Designing an antibody Fv against ribosomal protein uL23c

A phenylalanine sits in the loop that ends the large ribosomal subunit protein uL23c, an aromatic ring just ahead of a glutamine and the two terminal glutamates. This protein is the target, and the binder is an antibody Fv. Every structure and binding outcome here comes from prediction, and nothing has been measured.

Target sequence: MQIDTEIIKKPLLSDKTLRLINNNQYSFLVTKKSNKIEIKAAIEKLFNVKIKKVNTITRPIKQRRIGRFIGTKPLFKKAIITLEPNQKIQLFQEE

Starting design: VH: QVQLVQSGAEVKKPGSSVKVSCKASGYYFRFMRISWVRQAPGQGLEYLGYIQLLEDKTNYNEKFKGRVTITADKSTSTAYMELSSLRSEDTAVYYCARTPIITGRGQNENVWGQGTMVTVSS VL: DVVMTQSPLSLPVTLGQPASISCRSSQSLVDSNGNTYLNWFQQRPGQSPRRLIYKVSNRASGVPDRFSGSGSGTDFTLKISRVEAEDVGVYYCMQSLGGQYTFGQGTKLEIK

Co-folded model of the target and the binder:
């Protein structure tokens, strides 16, 4: 099975997502076309962890009508992963 | 596991430029911060700057503003530091160092390259 | 620029005895969240530096527990409880607040 780790773009590091770490949950920006199986395999390969659960969220397009033109912003997909017990992903805050 | 391998020693004339490479292996390059530090013979450590690969963000020591450029090539997992308008006081060993941004099990190593001697002389 | 000042600059120590190195910053290293960005590095003879301590008192992976860091605000200390032969080298403090990293001058630890 070939595992495409490039589907995992970056961690999401807001106050809300950082609070979820207390529940062993980590949030990532992922490619729009990725599915839960691919995301699980990619994260496990990237970080040498075992994942209990993956949830995904696709943000809808905000459409604005200006005459006949409809402007859109690129969609992204958010993945929320829950690690198995005693598994950890470490985030460094060095500034 | 994680290794940083730097390009070889260089001898340069004043006024020229040098570009040192730092090839990363063993951990996914886009999750690294690559910092550059130099050490003149018999002297301490001096920070030059870094590149953060998740956001393609660079930061430079103000002392070197306008003379240092830090870049990276994600396809080859290689970071570069270029120092221009070289002077004799730029003679030093130049190090690259990895600072992890996000890591899992077995990936929390703080890794330095072997160093690249750059000698600036007439 | 934040100036980091170490003392002593040369530290001869008998094997098995404790060693202590001081580092002082010209400005507070505490950010608005209360984190303090003081690091210690070790450079053994002929080797690249390595990080020993981050955020004042946290040991980096693989660093023996005989190394400890302490301090607050502008005054910091690295302690080695029992010096071993492998501890010979130069020790540097470094501030990393705000991305303009600066190192102390270094302290050369030698065995008597």
């Amino acid at each position: 099975m070939q595992i495409d780790t490039e589907i995992i773009k970056k961690p999401l590091l807001s106050d809300k997502t950082l609070r979820l770490i207390n529940n062993n949950q980590y949030s990532f920006l992922v490619t729009k076309k990725s599915n839960k199986i691919e995301i699980k395999a990619a994260i496990e390969k990237l970080f040498n962890v075992k994942i209990k659960k993956v949830n995904t969220i696709t943000r809808p397009i905000k459409q604005r009508r200006i005459g006949r033109f409809i402007g859109t912003k690129p969609l992204f997909k958010k993945a929320i992963i829950t690690l198995e017990p005693n598994q950890k992903i470490q985030l460094f805050q060095e500034e | 596991q994680v290794q940083l391998v730097q390009s070889g020693a260089e001898v340069k004339k004043p006024g020229s430029s040098v570009k040192v490479s730092c090839k990363a292996s063993g951990y996914y390059f886009r999750f690294m911060r690559i910092s550059w530090v130099r050490q003149a013979p018999g002297q301490g450590l001096e920070y030059l700057g870094y590149i953060q690969l998740l956001e393609d963000k660079t930061n430079y020591n103000e002392k070197f503003k306008g003379r240092v450029t830090i870049t990276a090539d994600k396809s080859t997992s290689t970071a570069y530091m270029e120092l221009s308008s070289l002077r004799s006081e730029d003679t030093a060993v130049y190090y690259c160092a990895r600072t992890p941004i996000i890591t899992g099990r077995g990936q929390n190593e703080n890794v330095w390259g072997q160093g690249t001697m750059v000698t600036v002389s007439s | 620029d934040v100036v980091m000042t170490q003392s002593p600059l040369s530290l001869p120590v008998t094997l098995g005895q404790p060693a202590s190195i001081s580092c002082r910053s010209s400005q507070s290293l505490v950010d608005s969240n209360g984190n303090t960005y003081l690091n210690w590095f070790q450079q053994r003879p002929g080797q690249s530096p390595r990080r020993l301590i981050y955020k004042v008192s946290n040991r980096a992976s693989g660093v023996p527990d005989r190394f400890s860091g302490s301090g607050s605000g502008t005054d910091f200390t690295l302690k080695i409880s029992r010096v071993e032969a492998e501890d010979v080298g130069v020790y540097y403090c470094m501030q990393s607040l705000g991305g303009q990293y600066t190192f102390g001058q270094g302290t050369k630890l030698e065995i008597k």

Residues are numbered sequentially along each chain, with antibody residues marked VH or VL. Each variant is made from, and compared with, the reference, meaning the best design so far.

1. What does VL S96→K do in CDR-L3? Predicted affinity is about the same, and the reference stays. The serine only grazes target E94 and E95, whereas the lysine forms a salt bridge with E94. The cost of shedding water may offset the attraction between the charges.

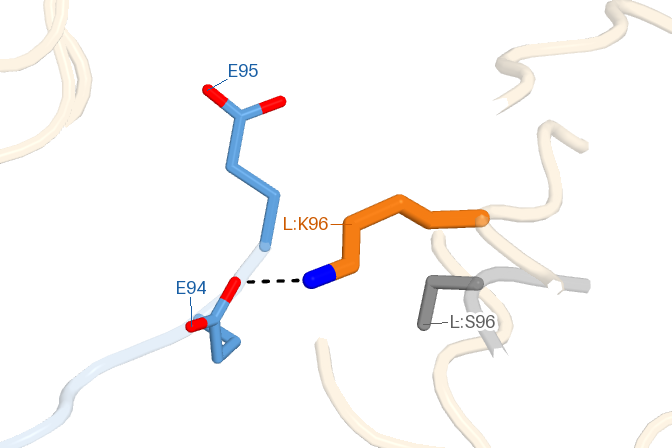
VL S96→K beside target E94 and E95, with the old side chain gray, the new one orange and target residues blue. Only one of the repeated predictions is pictured each time, with dashes for its possible hydrogen bonds; only those that persist from model to model count as bonds in the text.

2. How does VH R105→A, in CDR-H3, fare? It ranks far worse. The arginine lies against target N48, and its backbone hydrogen-bonds to that residue and to the backbone of target F47. The alanine cannot be placed reliably. Since it has the same backbone atoms, the side chain here may influence the loop's shape.

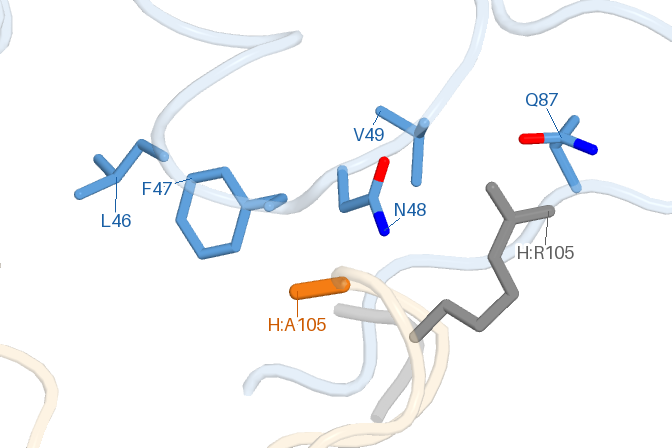
VH R105→A with target F47, N48 and V49.

3. What follows from VH R105→P/VL Y101→R, in CDR-H3 and CDR-L3? The modelled interface improves, and this variant becomes the reference. The proline gives up the contacts with target F47 and N48 and rests against V49. The VL arginine brushes target E94 and E95, where the tyrosine brushed only E94. A stiffer loop or a better charge match could be responsible, but neither mutation is made alone here.

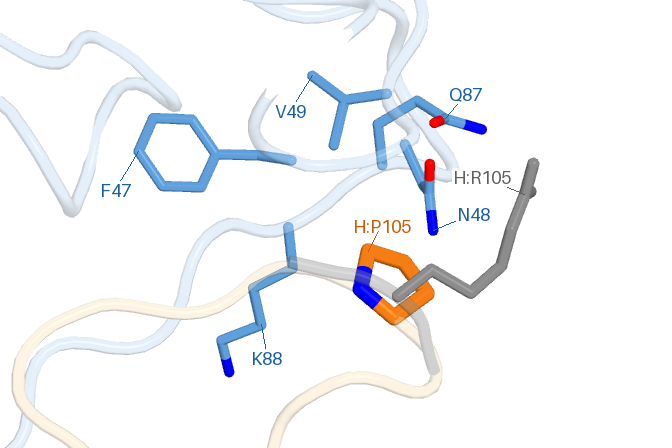
VH R105→P with target F47, N48 and V49.

4. How does CDR-H3 respond to VH T103→N/G104→W? By the model, the variant is much less likely to bind. In the reference, the threonine pairs backbone to backbone with target Q90 and leans on F92, while the glycine lightly touches target F47 and K88. Neither new residue has a dependable position. Tryptophan may crowd the loop, though either mutation could be at fault.

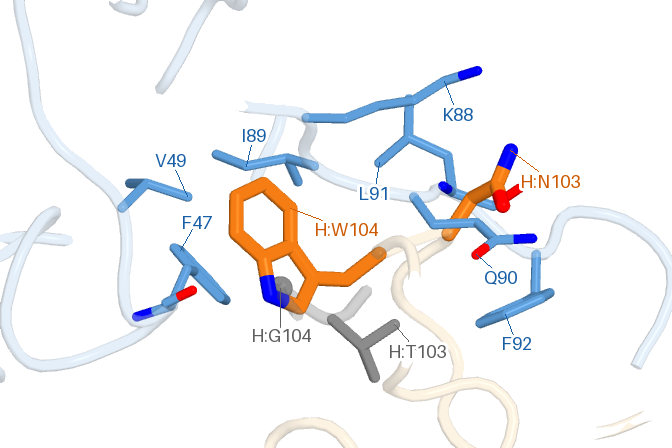
VH T103→N/G104→W laid onto the reference pose, with target F47, K88, Q90 and F92.

5. What is the effect of VH M32→L in CDR-H1? The predicted effect is positive, and the leucine is carried forward. Neither side chain touches the target steadily. Elsewhere, VH Y28 loses its packing with target T5, as does VH P100 with target F92, so the contacts do not explain the gain.

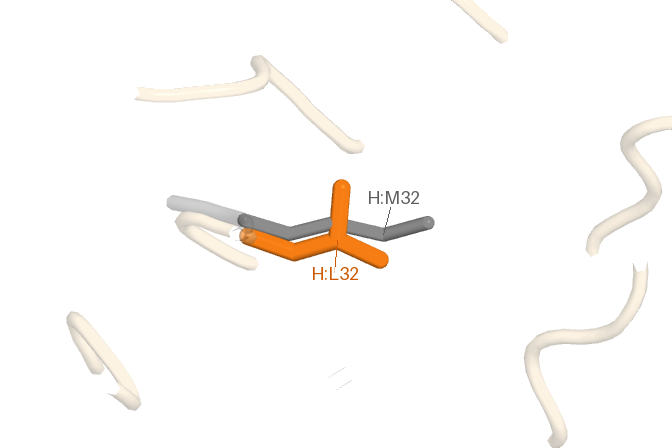
VH M32→L, with no target residue near enough to draw.

6. Where does VH Q107→F, in CDR-H3, leave the design? Predicted affinity is far lower. The glutamine hydrogen-bonds to the backbone of target L46 and lies against F47, while the phenylalanine's placement is uncertain. Its ring cannot supply that bond, which probably helps anchor the loop.

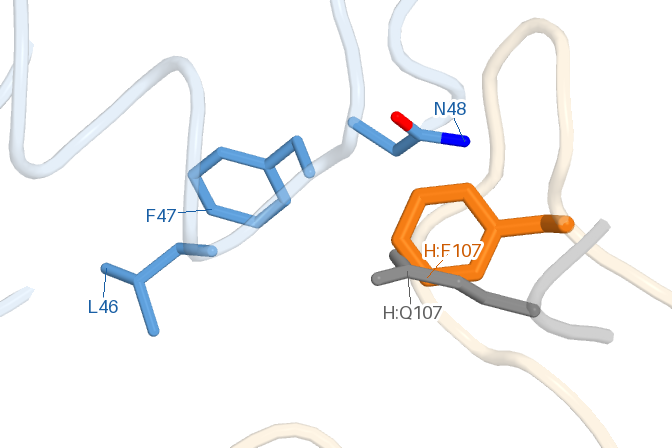
VH Q107→F with target L46, F47 and N48.

7. How does VH P105→Q compare with the reference? It ranks worse. The proline's contact with target V49 gives way to packing on N48 and hydrogen bonds with F47, N48 and K88, while VH E55 loses its salt bridge to target K10. The added bonds may not repay that loss or the loop's greater freedom.

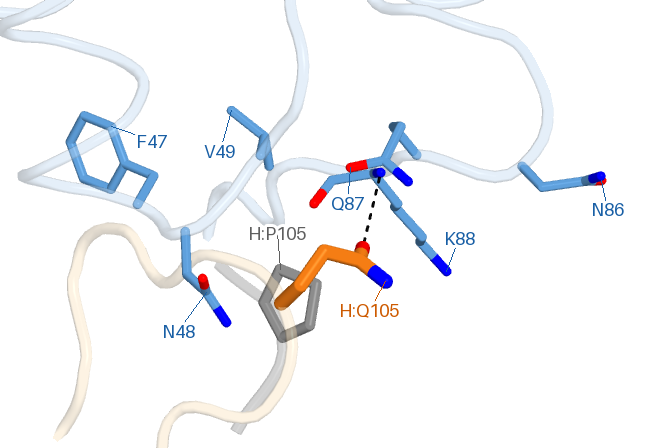
VH P105→Q with target F47, N48, V49 and K88.

8. What happens with VH I101→V/P105→I in CDR-H3? The modelled interface deteriorates sharply. In the reference, VH I101 shares a backbone hydrogen bond with target F92, and VH P105 meets target V49. Neither replacement is positioned with confidence. Losing proline's constraint is a plausible cause, but the two effects cannot be separated.

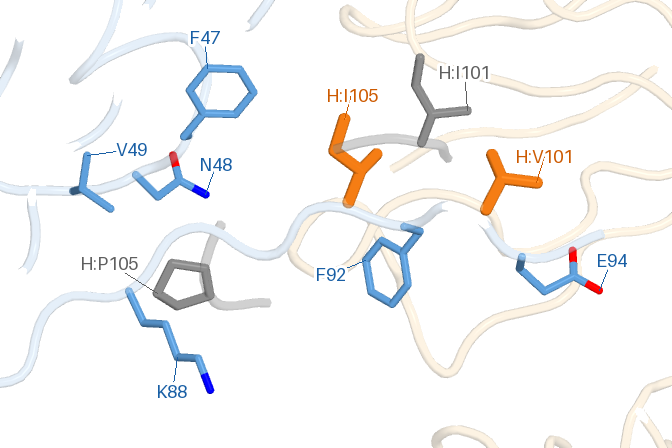
VH I101→V/P105→I laid onto the reference pose, with target N48, V49 and F92.

9. What comes of VH T103→V/VL G99→Y, in CDR-H3 and CDR-L3? The predicted effect is strongly negative. Valine keeps the threonine's backbone bond to target Q90 and its packing with F92. The tyrosine skims target E95, where the glycine had no steady contact, and VL S96 loses its packing with that glutamate. Either the missing threonine hydroxyl or the bulk in place of glycine could matter.

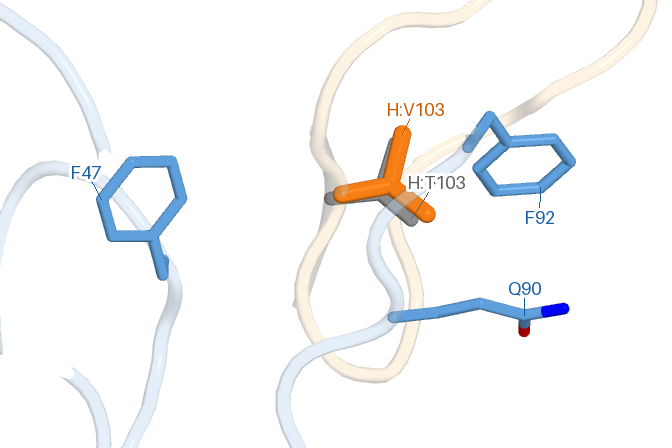
VH T103→V with target F47, Q90 and F92.

10. What does VH E55→N do in CDR-H2? It makes the design much less likely to bind, by the model. The glutamate forms a salt bridge with target K10, whereas the shorter, neutral asparagine finds no lasting contact. VH I102 also loses its packing with target F28. Glutamate's charge, its reach or both appear useful here.

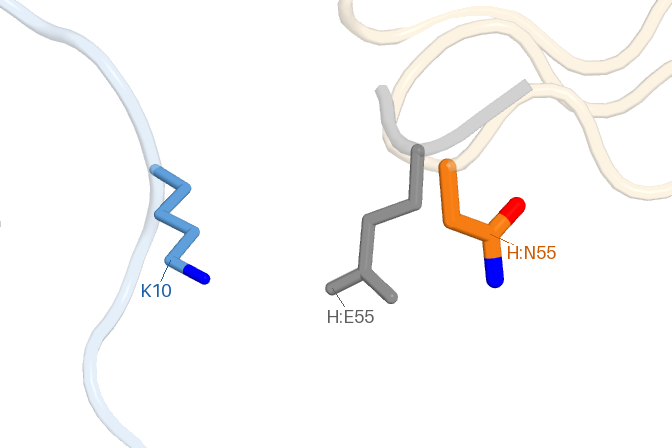
VH E55→N with target K10.

11. How does VH I101→Y fare in CDR-H3? Predicted affinity is lower. The tyrosine retains the backbone hydrogen bond with target F92 and adds packing against it, so the contacts offer no clear reason for the decline.

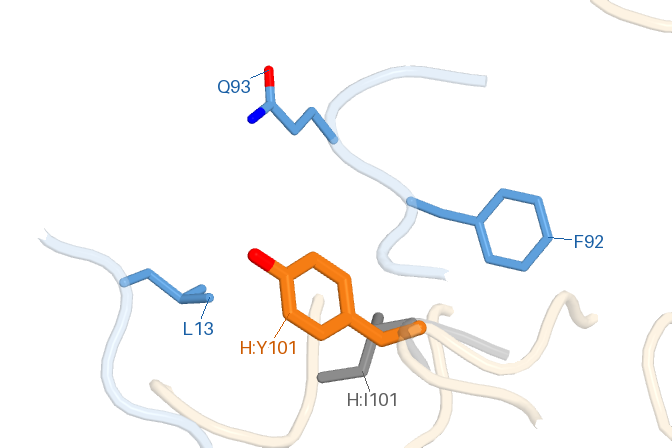
VH I101→Y with target L13, F92 and Q93.

12. What follows from VH F31→R/N108→A, in CDR-H1 and CDR-H3? The variant ranks far worse. The phenylalanine nestles against target L46 and F47, and the asparagine against target F92, but neither replacement can be located reliably. A charged arginine probably suits the nonpolar patch poorly, although the alanine may contribute too.

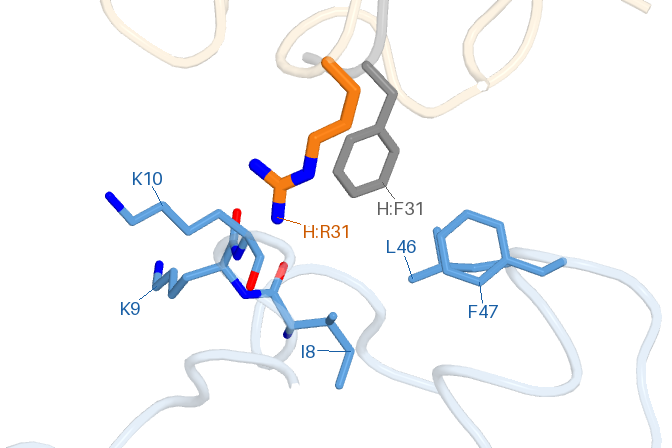
VH F31→R laid onto the reference pose, with target K9, K10, L46 and F47.

13. How does CDR-H3 respond to VH I102→Y? The modelled interface deteriorates greatly. Both side chains contact target P11, F28, F47, I89 and L91. Elsewhere, VH T99, VH P105 and VL Y37 gain contacts with target F92, N48 and E95 respectively, while VH F31 loses its packing with target F47 and VH E55 its salt bridge to target K10. The larger, more polar ring may fit this hydrophobic pocket only by shifting its neighbours.

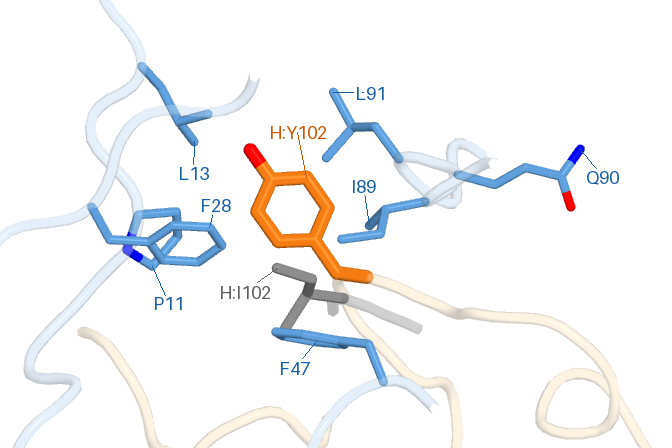
VH I102→Y with target P11, F28, F47, I89 and L91.

14. What is the effect of VH T103→I? The predicted effect is negative. Isoleucine preserves the backbone bond to target Q90 and the contact with F92, and adds packing against Q90. The contacts leave the result unexplained, though isoleucine, like valine, lacks threonine's hydroxyl.

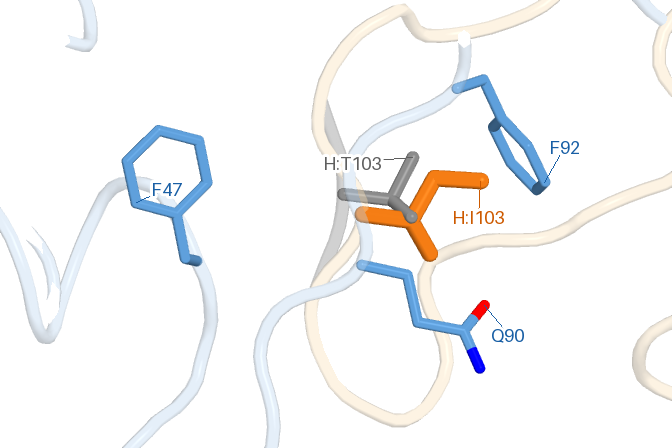
VH T103→I with target F47, Q90 and F92.

15. What happens with VH Y28→T/P100→R, in CDR-H1 and CDR-H3? Predicted affinity is higher, and both mutations enter the reference. The threonine trades the tyrosine's packing against target L46 for a hydrogen bond to T5. The arginine grazes target L46, where the proline grazed F92. VH R30 gains hydrogen bonds to the backbone of target E6 and K9, though it also nears K9's positive charge. The new bonds may outweigh the loss of the VH E55 salt bridge to target K10 and of VH I102 packing with target F28 and I89, but neither mutation can be credited alone.

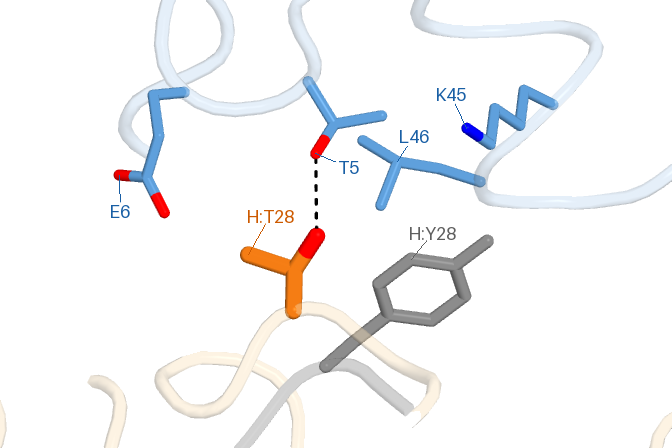
VH Y28→T with target T5, E6 and L46.

16. What comes of VH R100→E/VL R101→F, in CDR-H3 and CDR-L3? The variant ranks far worse. By now the VL arginine forms a salt bridge with target E94, whereas phenylalanine merely brushes E95. At VH 100, a faint contact moves from target L46 to F92. VH F31 and VH P105 gain packing with target K9 and V49 respectively, but VH R30 loses its bond to the backbone of target E6. Removing two positive charges and adding a negative one probably suits the target's acidic tail poorly.

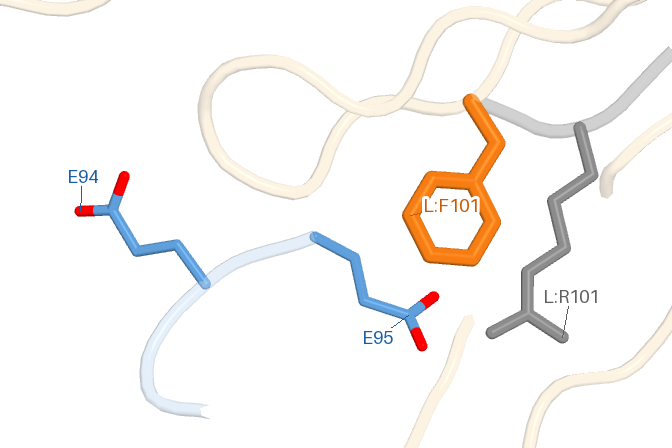
VL R101→F with target E94 and E95.

The best design overall is variant 15, which carries VH Y28→T/M32→L/P100→R/R105→P and VL Y101→R. It ranks far better than the starting design, and its interface is predicted with confidence.

Final design: VH: QVQLVQSGAEVKKPGSSVKVSCKASGYTFRFLRISWVRQAPGQGLEYLGYIQLLEDKTNYNEKFKGRVTITADKSTSTAYMELSSLRSEDTAVYYCARTRIITGPGQNENVWGQGTMVTVSS VL: DVVMTQSPLSLPVTLGQPASISCRSSQSLVDSNGNTYLNWFQQRPGQSPRRLIYKVSNRASGVPDRFSGSGSGTDFTLKISRVEAEDVGVYYCMQSLGGQRTFGQGTKLEIK

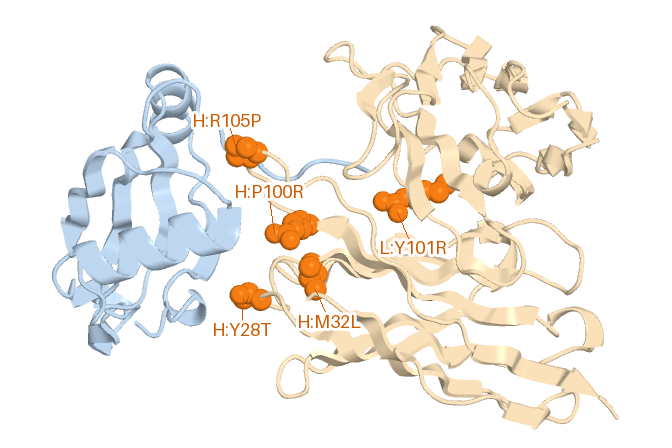
The final complex, with the target pale blue, the binder pale orange and side chains that differ from the start as orange spheres.

The predictions favor a CDR-H3 that pairs backbone to backbone with target Q90, F92 and Q93, using isoleucine at VH 101 and threonine at VH 103. Between them, the aliphatic VH I102 meets target P11, F47 and L91. Proline is preferred at VH 105, beside target N48, and glutamine at VH 107, where it bonds to the backbone of target L46.

Around this core, the favored design places the aromatic VH F31 on target I8, L46 and F47, and keeps glutamate at VH 55, which ends up against target F92. Arginines at VH 30, VL 101 and framework position VL 51 pair with target E6, E94 and E95 respectively. Leucine at VH 32 is favored without steady contact, and VH T28 and R100 are supported only as a pair.

The predictions argue against aromatic replacements at VH 101, 102 and 107, alanine or glutamine at VH 105, isoleucine at VH 103, asparagine at VH 55, and removing the arginines at VH 100 and VL 101 together. An added contact or salt bridge is not, by itself, enough to raise predicted affinity.